# Refining a minibinder against a DUF6795 protein

The binder covered a patch of strands and the loops beside them on a DUF6795 domain-containing protein from a hydrothermal vent metagenome. The surface mixed valines and aromatic rings with charged side chains. Nothing here was measured: all structures and binding effects were computational predictions.

Target sequence: MAQSYIKKISKISLWLISTLVLVSFSLEGASMSLFSTKTEVVLSSPLEGILTYEGQPLPNVKIERKLSWYDGEGEQTDFVVTDEKGYFNLPIIKKELKVSGYVRLVIVQEIFSQYKNENALIWVMAKKTKSKYSEIGGKPVNIHCDLAIEPWIYRNTTGTDGVTTRCKWDSIEKIDESK

Starting binder, a helical minibinder of 94 residues: QRKFNPDSAKVIFKAFSSDVFDGVKVDSDEDAEEIAKLFGIKDLEVVKSAIKRVKEEGLDPKKVFGILMLIKLFGPSLDEVIEFALKVLEEEKQ

Folding the sequences together gives this model.
Amino acid sequence: MAQSYIKKISKISLWLISTLVLVSFSLEGASMSLFSTKTEVVLSSPLEGILTYEGQPLPNVKIERKLSWYDGEGEQTDFVVTDEKGYFNLPIIKKELKVSGYVRLVIVQEIFSQYKNENALIWVMAKKTKSKYSEIGGKPVNIHCDLAIEPWIYRNTTGTDGVTTRCKWDSIEKIDESK
Amino acid sequence: QRKFNPDSAKVIFKAFSSDVFDGVKVDSDEDAEEIAKLFGIKDLEVVKSAIKRVKEEGLDPKKVFGILMLIKLFGPSLDEVIEFALKVLEEEKQ
Repeated sequence: MAQSYIKKISKISLWLISTLVLVSFSLEGASMSLFSTKTEVVLSSPLEGILTYEGQPLPNVKIERKLSWYDGEGEQTDFVVTDEKGYFNLPIIKKELKVSGYVRLVIVQEIFSQYKNENALIWVMAKKTKSKYSEIGGKPVNIHCDLAIEPWIYRNTTGTDGVTTRCKWDSIEKIDESK
Repeated sequence: QRKFNPDSAKVIFKAFSSDVFDGVKVDSDEDAEEIAKLFGIKDLEVVKSAIKRVKEEGLDPKKVFGILMLIKLFGPSLDEVIEFALKVLEEEKQ
């Protein structure tokens, strides 16, 4: 009778230990997934346009883009050079980021031109969203950036901080999320 | 390292001094250690000094996050960043 109870207790204990280990292992994995999820973030939407000075196209000008976020390694830089018509095309940049549950997403976008050895601001903003073309509420159409104008602030209808820029555009094309 | 630009620095300071870090405490030395890890700042004394200076200036403790981001990206001294931050905040009162 005592030996029978010892064997039953041993089997139950082993089963409970195995179950507890599996639950603990799964719970730890689930916790990490719940609090530290990688998601695709559009760090910067495409930005293309014409660079000018007092309306005159600026060919062969380096345009540098710097993207920053608070994370210790949170920095990325690229550049393009304007063509003979002053045209530039900054491509989309995407990255999978760990998005914490207690710190909100913010990506600082800084775009400068190097004209006559001066770093002239074209575009700076804090992007607090992950989606493409969410910087100004859609795709800007016919962007012209003139280094002779003073930087100005565009705000969409939400009253956010907006974008500080030397650029203007004819219109903003709304993004159709049904596609 | 990164060239300082006042318009860019103003955007950065405001963005990181906003509600982005509302879930992060700024009360103790342990909080300073967490903030240093969060920002990837190796010199804990920079973080402690920033927290102390923000308090001495009578600012909202959460302004420290914008200040640290400016130090991290542009590399100016804490004194220079505090002076800039005070100027930006004074402009907002107008």

A script chose the swaps, and each variant was built from and compared with the parent, the best design up to that point.

## The binder's first helix and the loop after it

The first variant changed D to N at position 19, F to K at 21 and L to N at 73. D19 had formed a salt bridge with target R104, F21 had rested on target Y70 and V103, and L73 on target S68. With these swaps, the binder was expected to bind more tightly, and it became the parent. N19 and K21 made backbone hydrogen bonds to target R104 and Y102, respectively, while K21 also reached the S100 backbone and N73 bonded to target K66. Pairing with exposed backbone may have outweighed the lost salt bridge, though no swap was tested alone.

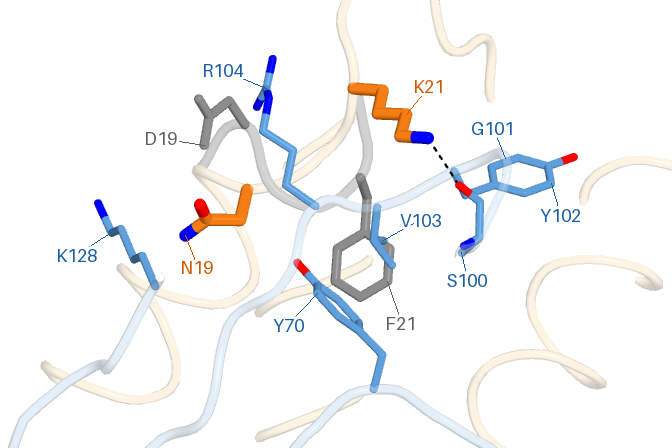
F to K at 21 and D to N at 19 near target Y70, S100 to R104 and K128, with the old binder laid onto the new pose, old side chains gray, new ones orange and target residues blue. In every panel, a dashed line is a polar contact in that particular model; the discussion ignores those that don't recur across predictions.

Next came F to W at position 16, N to S at 19 and N to L at 73. F16 had nestled among target S68, W69, Y70, V106 and V108, N19 had paired with the target's R104 backbone, and N73 had bonded to its K66. The swaps were predicted to destabilize the complex. S19 kept the pairing, but W16 traded target S68 and V108 for V103, and leucine could not make the bond to K66. Either loss could have mattered.

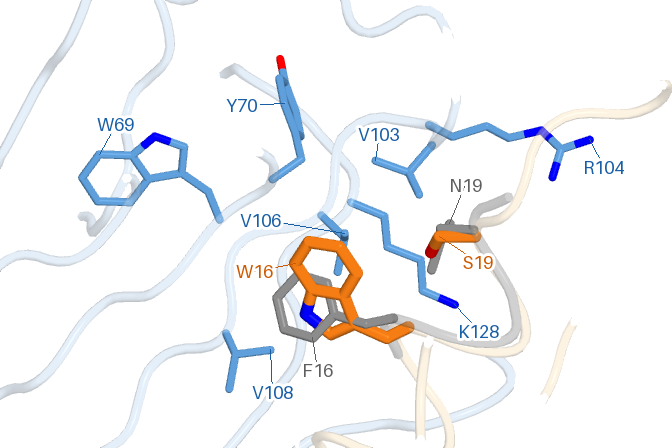
F to W at 16 and N to S at 19, with target W69, Y70, V103, R104, V106 and V108.

Another variant paired N to D at position 5, which lay against target F112, with F to Y at 16, in the pocket beside target Y70. This yielded a much looser binder in the prediction. D5 still touched F112, and Y16 bonded to the target backbone at Y70 and V106 but left S68. Binder N73 also lost target K66. A hydroxyl may have fitted this largely nonpolar pocket poorly, even with a partner.

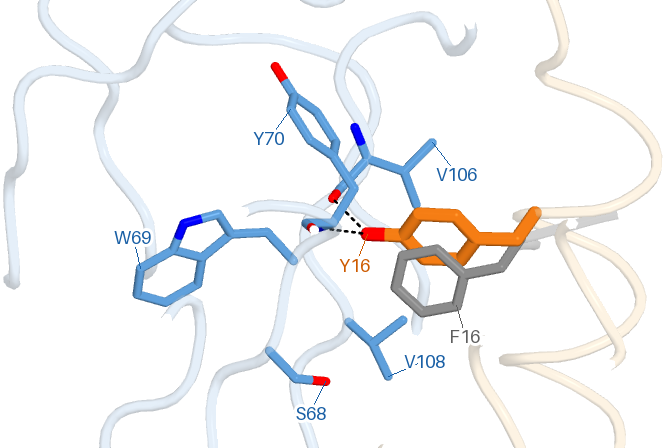
F to Y at 16, with target S68, W69, Y70, V106 and V108.

## Around target Y70 and V108

F to L at position 39 came with V to L at 46. F39 had leaned on target Y70, whereas V46 had no lasting contact with the target. Predicted affinity rose, and this variant became the parent. L39 still met Y70, which gained binder N19 as a neighbor and lost binder L38. L46 stayed clear of the target. Subtle repacking was possible, but the contacts did not explain the gain.

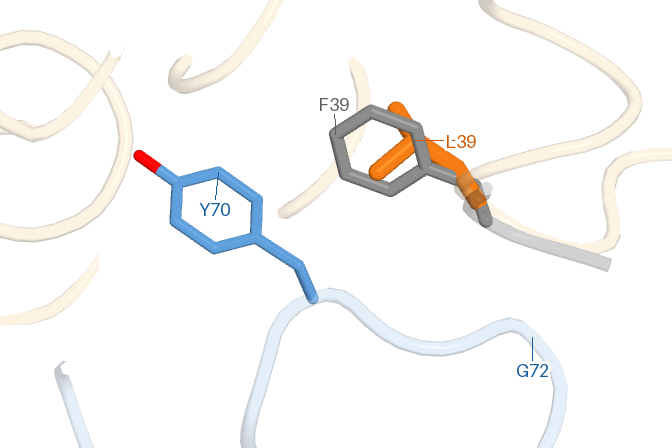
F to L at 39, with target Y70 and G72.

A to V at position 15 was combined with V to W at 24. A15 had only grazed target Y70, V106, V108 and A126, and V24 had touched target Y102. The binder was expected to bind less tightly. V15 settled against V106, V108 and A126, and W24 stayed on Y102, but binder I12 lost target V108 and binder K21 lost its bond to target S100. The added bulk may have displaced neighboring contacts.

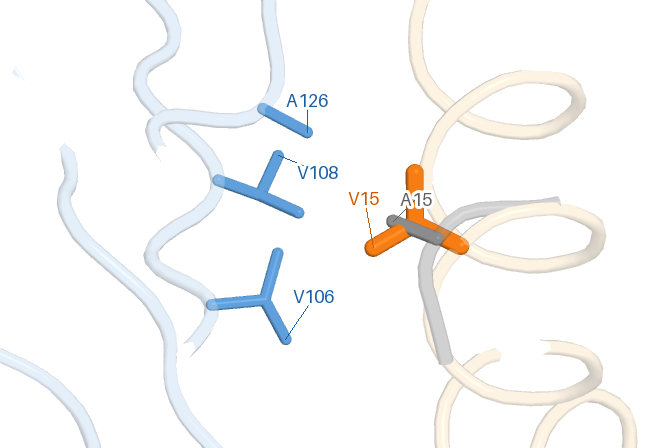
A to V at 15, with target V106, V108 and A126.

The next swaps were I to V at position 12, S to V at 18 and F to L at 65. I12 had rested on target V108, S18 had skimmed target R104, and F65 had lain against target Y70 and V103. In the model, the complex was destabilized. V18 remained peripheral, while V12 and L65 hardly reached their partners, suggesting that the smaller side chains left gaps.

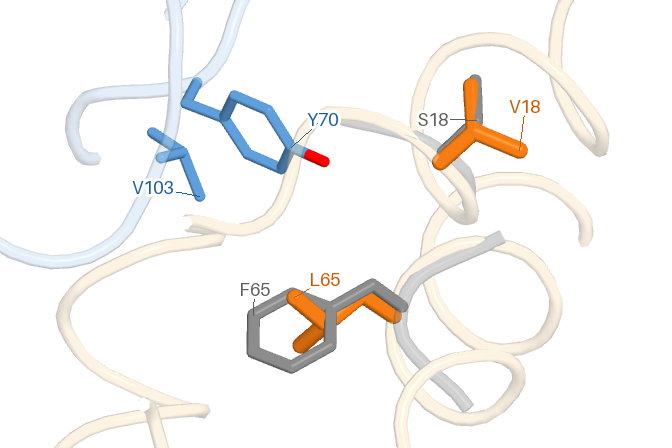
F to L at 65 and S to V at 18, with target Y70 and V103.

One variant changed V to I at position 11, I to K at 12 and A to I at 15. V11 had touched target V108, V124 and M125, I12 had shared V108, and A15 had made only glancing contact. The computed result was a binder roughly equivalent to the parent, which was kept. I15 packed against target V106, V108 and A126, and K12 formed a hydrogen bond to target S68 and a salt bridge to E110. However, I11 drew back and binder R2 lost its own bridge to E110, so gains and losses may have cancelled.

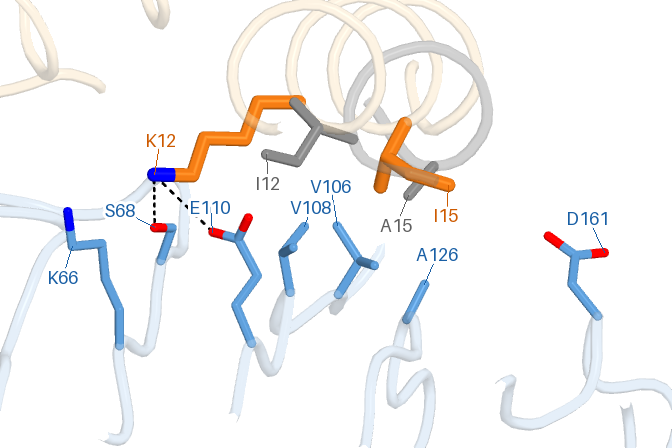
A to I at 15 and I to K at 12, with target K66, S68, V106, V108, E110 and A126.

F to I at position 16 was tried with N to T at 19 and V to W at 20. F16 had occupied its pocket, N19 had touched target Y70 and V106, and both N19 and V20 had bonded to target R104 through their backbones. Predicted affinity fell sharply. T19 and W20 kept those bonds and touched target V103, but I16 retained only Y70. A short, branched side chain probably could not span the pocket.

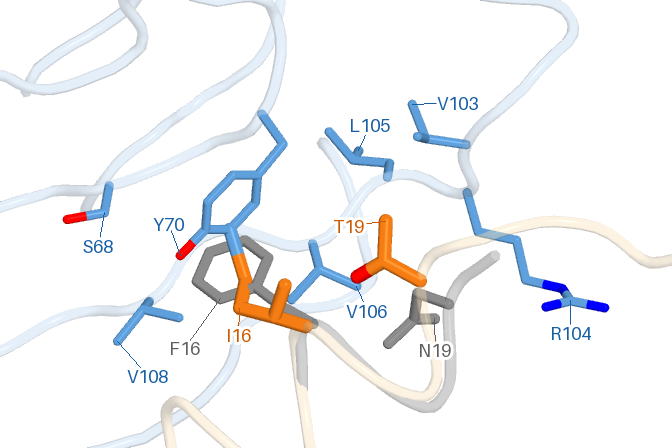
N to T at 19 and F to I at 16, with target S68, Y70, V103 to V106 and V108.

Then came F to Q at position 16, E to V at 34 and L to S at 38. Alongside the pocket contacts of F16, E34 had hydrogen-bonded to target Y102 and the L38 backbone to target G72. The binder was expected to bind far less tightly. S38 preserved its backbone bond and V34 touched Y102 without bonding, while Q16 scarcely met target Y70. The vacated pocket was a likely contributor.

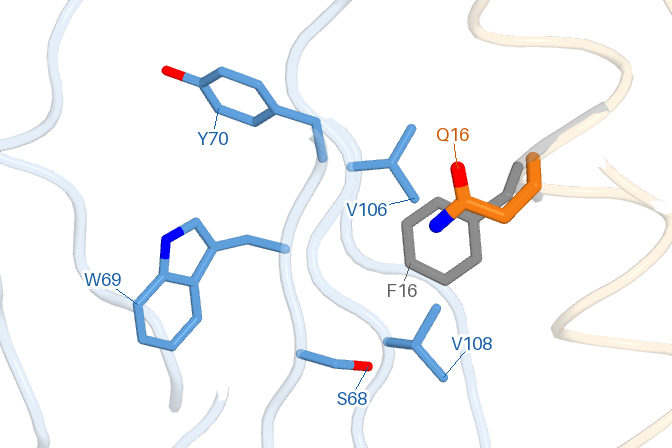
F to Q at 16, with target S68, W69, Y70, V106 and V108.

## The target's S100 to V106 loop and its neighbors

I to T at position 12 accompanied K to F at 21 and N to L at 73. I12 had covered target V108, K21 had run along target S100 to R104, and N73 had bonded to target K66 and S68. The swaps were predicted to destabilize the complex greatly. The binder shifted, leaving F21 on target V106, L73 on target E110 and T12 almost free. Losing hydrogen bonds at separate sites may have let it slide.

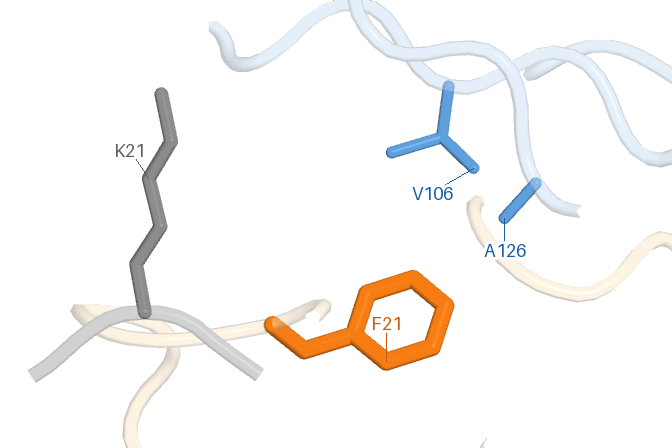
K to F at 21, with target V106 and A126 and the old binder laid onto the new pose.

A further variant changed I to M at position 12, F to E at 16 and L to I at 38. I12 and F16 had both touched target V108, and L38 had paired with the backbone of target G72. This yielded a far looser binder in the model. M12 barely reached the target, E16 kept only target Y70, and I38 lay on target Y102. A carboxylate was probably a poor substitute for a ring among valines.

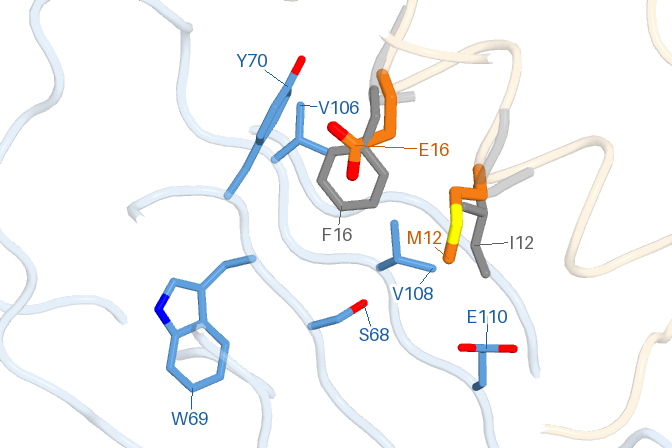
F to E at 16 and I to M at 12, with target S68, W69, Y70, V106, V108 and E110.

R to E at position 2 was paired with K to L at 21. R2 had bridged to target E110 while lying near the like charge of K66, and K21 had bonded to the target backbone at S100 and Y102. Computed affinity dropped steeply. E2 only brushed target N119, and L21 kept just target V103. As with phenylalanine, a nonpolar residue at 21 seemed unable to hold this loop, although the charge reversal could have shared the blame.

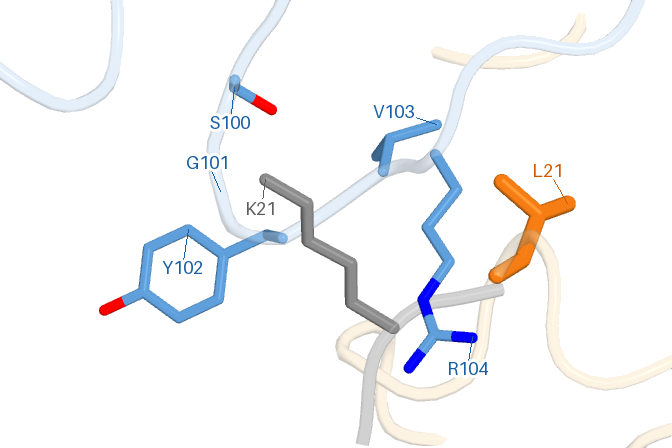
K to L at 21, with target S100 to R104.

Next were N to R at position 19 and V to I at 20. Both old residues had bonded to target R104 through their backbones, and N19 had touched target Y70 and V106. The binder was expected to bind about as tightly, so the parent stayed. Both bonds survived, I20 reached Y70, and R19 added a bond to the target's L105 backbone. Its closeness to positively charged target K128 may have offset those gains.

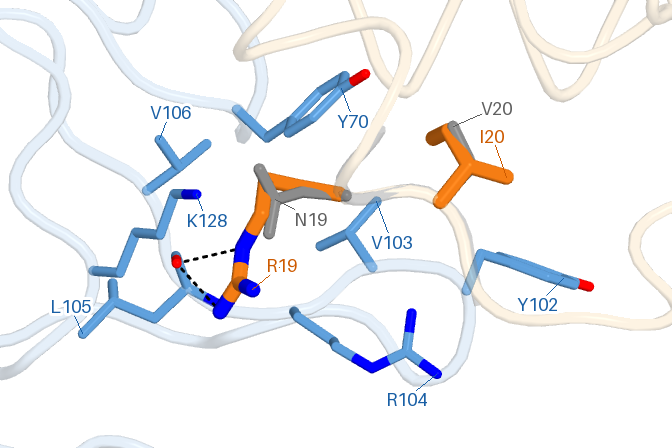
N to R at 19 and V to I at 20, with target Y70, Y102 to V106 and K128.

D to M at position 7 came with N to D at 19 and V to S at 24. D7 had touched target L121 and T164, N19 had met target Y70, R104 and V106, and V24 target Y102. The complex was predicted to be strongly destabilized. M7 traded T164 for target P151, D19 left Y70 but bridged to target K128, and S24 bonded to the Y102 backbone. These contacts gave no clear reason for so large a loss.

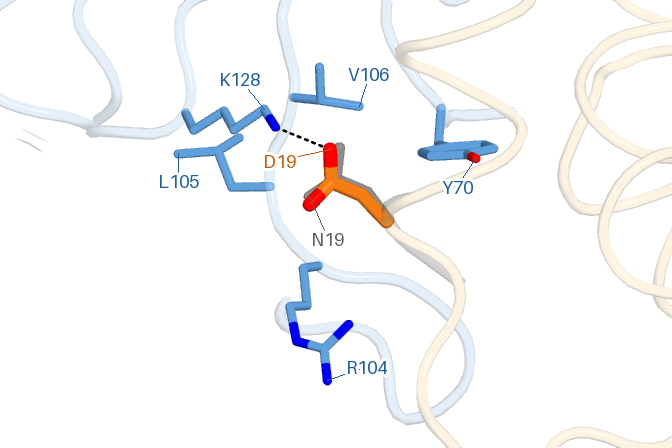
N to D at 19, with target Y70, R104 to V106 and K128.

F to M at position 16 was combined with N to Y at 19, replacing two residues that had touched target Y70 and V106. The prediction was a looser binder. The pose moved, and Y19 bonded to the Y70 backbone, while M16 held Y70 and V106 but lost target S68, W69 and V108. A flexible chain apparently filled the pocket less well than the ring.

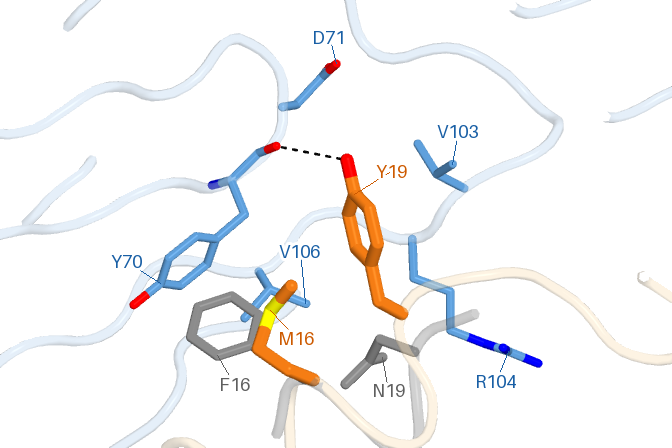
N to Y at 19 and F to M at 16, with target Y70, D71, V103, R104 and V106 and the old binder laid onto the new pose.

## Target Y102 and the rim

V to I at position 20 was tried with E to D at 34. The V20 backbone had bonded to target R104, and E34 to target Y102. Predicted affinity stayed about level, and the parent was retained. Both bonds persisted, and I20 touched target Y70 as binder F65 left it, perhaps an even exchange.

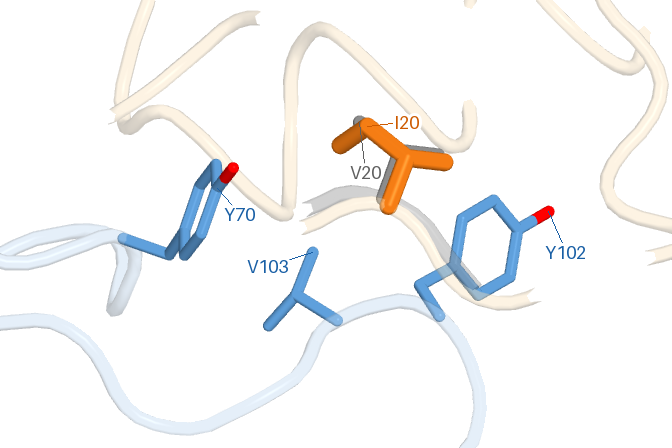
V to I at 20, with target Y70, Y102 and V103.

D to N at position 7 was paired with E to R at 34. D7 had rested on target L121 and T164, and E34 had bonded to target Y102. The binder was expected to bind about as tightly as the parent. N7 kept the same neighbors and R34 hardly touched Y102, suggesting that neither negative charge was essential.

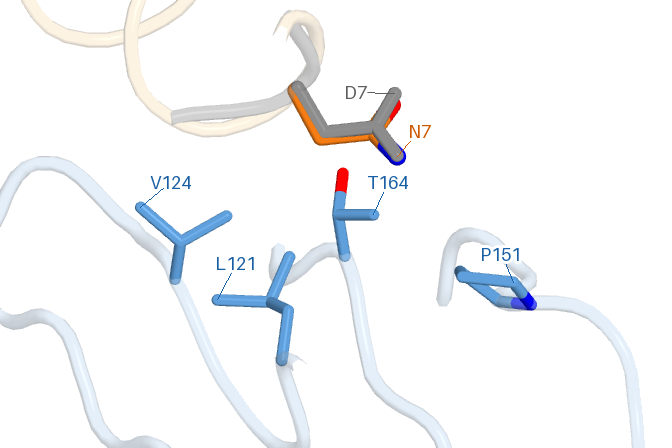
D to N at 7, with target L121, V124, P151 and T164.

## What the target surface asked for

The best design carried N19, K21, L39, L46 and N73. Its modelled interface was confident, and it was predicted to bind far better than the starting binder.

Best design: QRKFNPDSAKVIFKAFSSNVKDGVKVDSDEDAEEIAKLLGIKDLELVKSAIKRVKEEGLDPKKVFGILMLIKNFGPSLDEVIEFALKVLEEEKQ

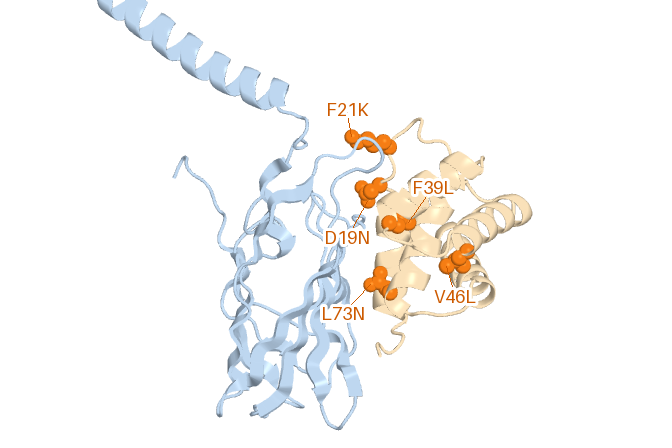
The whole complex, with the target pale blue, the binder pale orange and side chains that differ from the start as orange spheres.

Because swaps always came in groups, preferences at single positions remained inferences. The predictions favored phenylalanine at binder position 16, between target Y70, V106 and V108. Every variant that replaced it fared worse, whether the substitute was aromatic, aliphatic, polar or charged. Around it, they favored nonpolar packing from binder V11, I12, L39 and F65, though lysine at 12 was tolerated alongside isoleucines at 11 and 15.

Along the target's S100 to R104 loop, they favored backbone hydrogen bonds from binder positions 19 to 21, with asparagine or arginine at 19, valine or isoleucine at 20 and lysine at 21. Near target K66, S68 and E110, they favored asparagine at binder position 73 and a positive side chain within reach of E110. Binder positions 7 and 34 accepted some polar alternatives.

The predictions argued against nonpolar residues at binder positions 21 and 73, an acid at 2, and shrinking the side chains at 12 and 65. They also cautioned against judging a swap by a new hydrogen bond or salt bridge, since several variants gained one and were still expected to bind less tightly.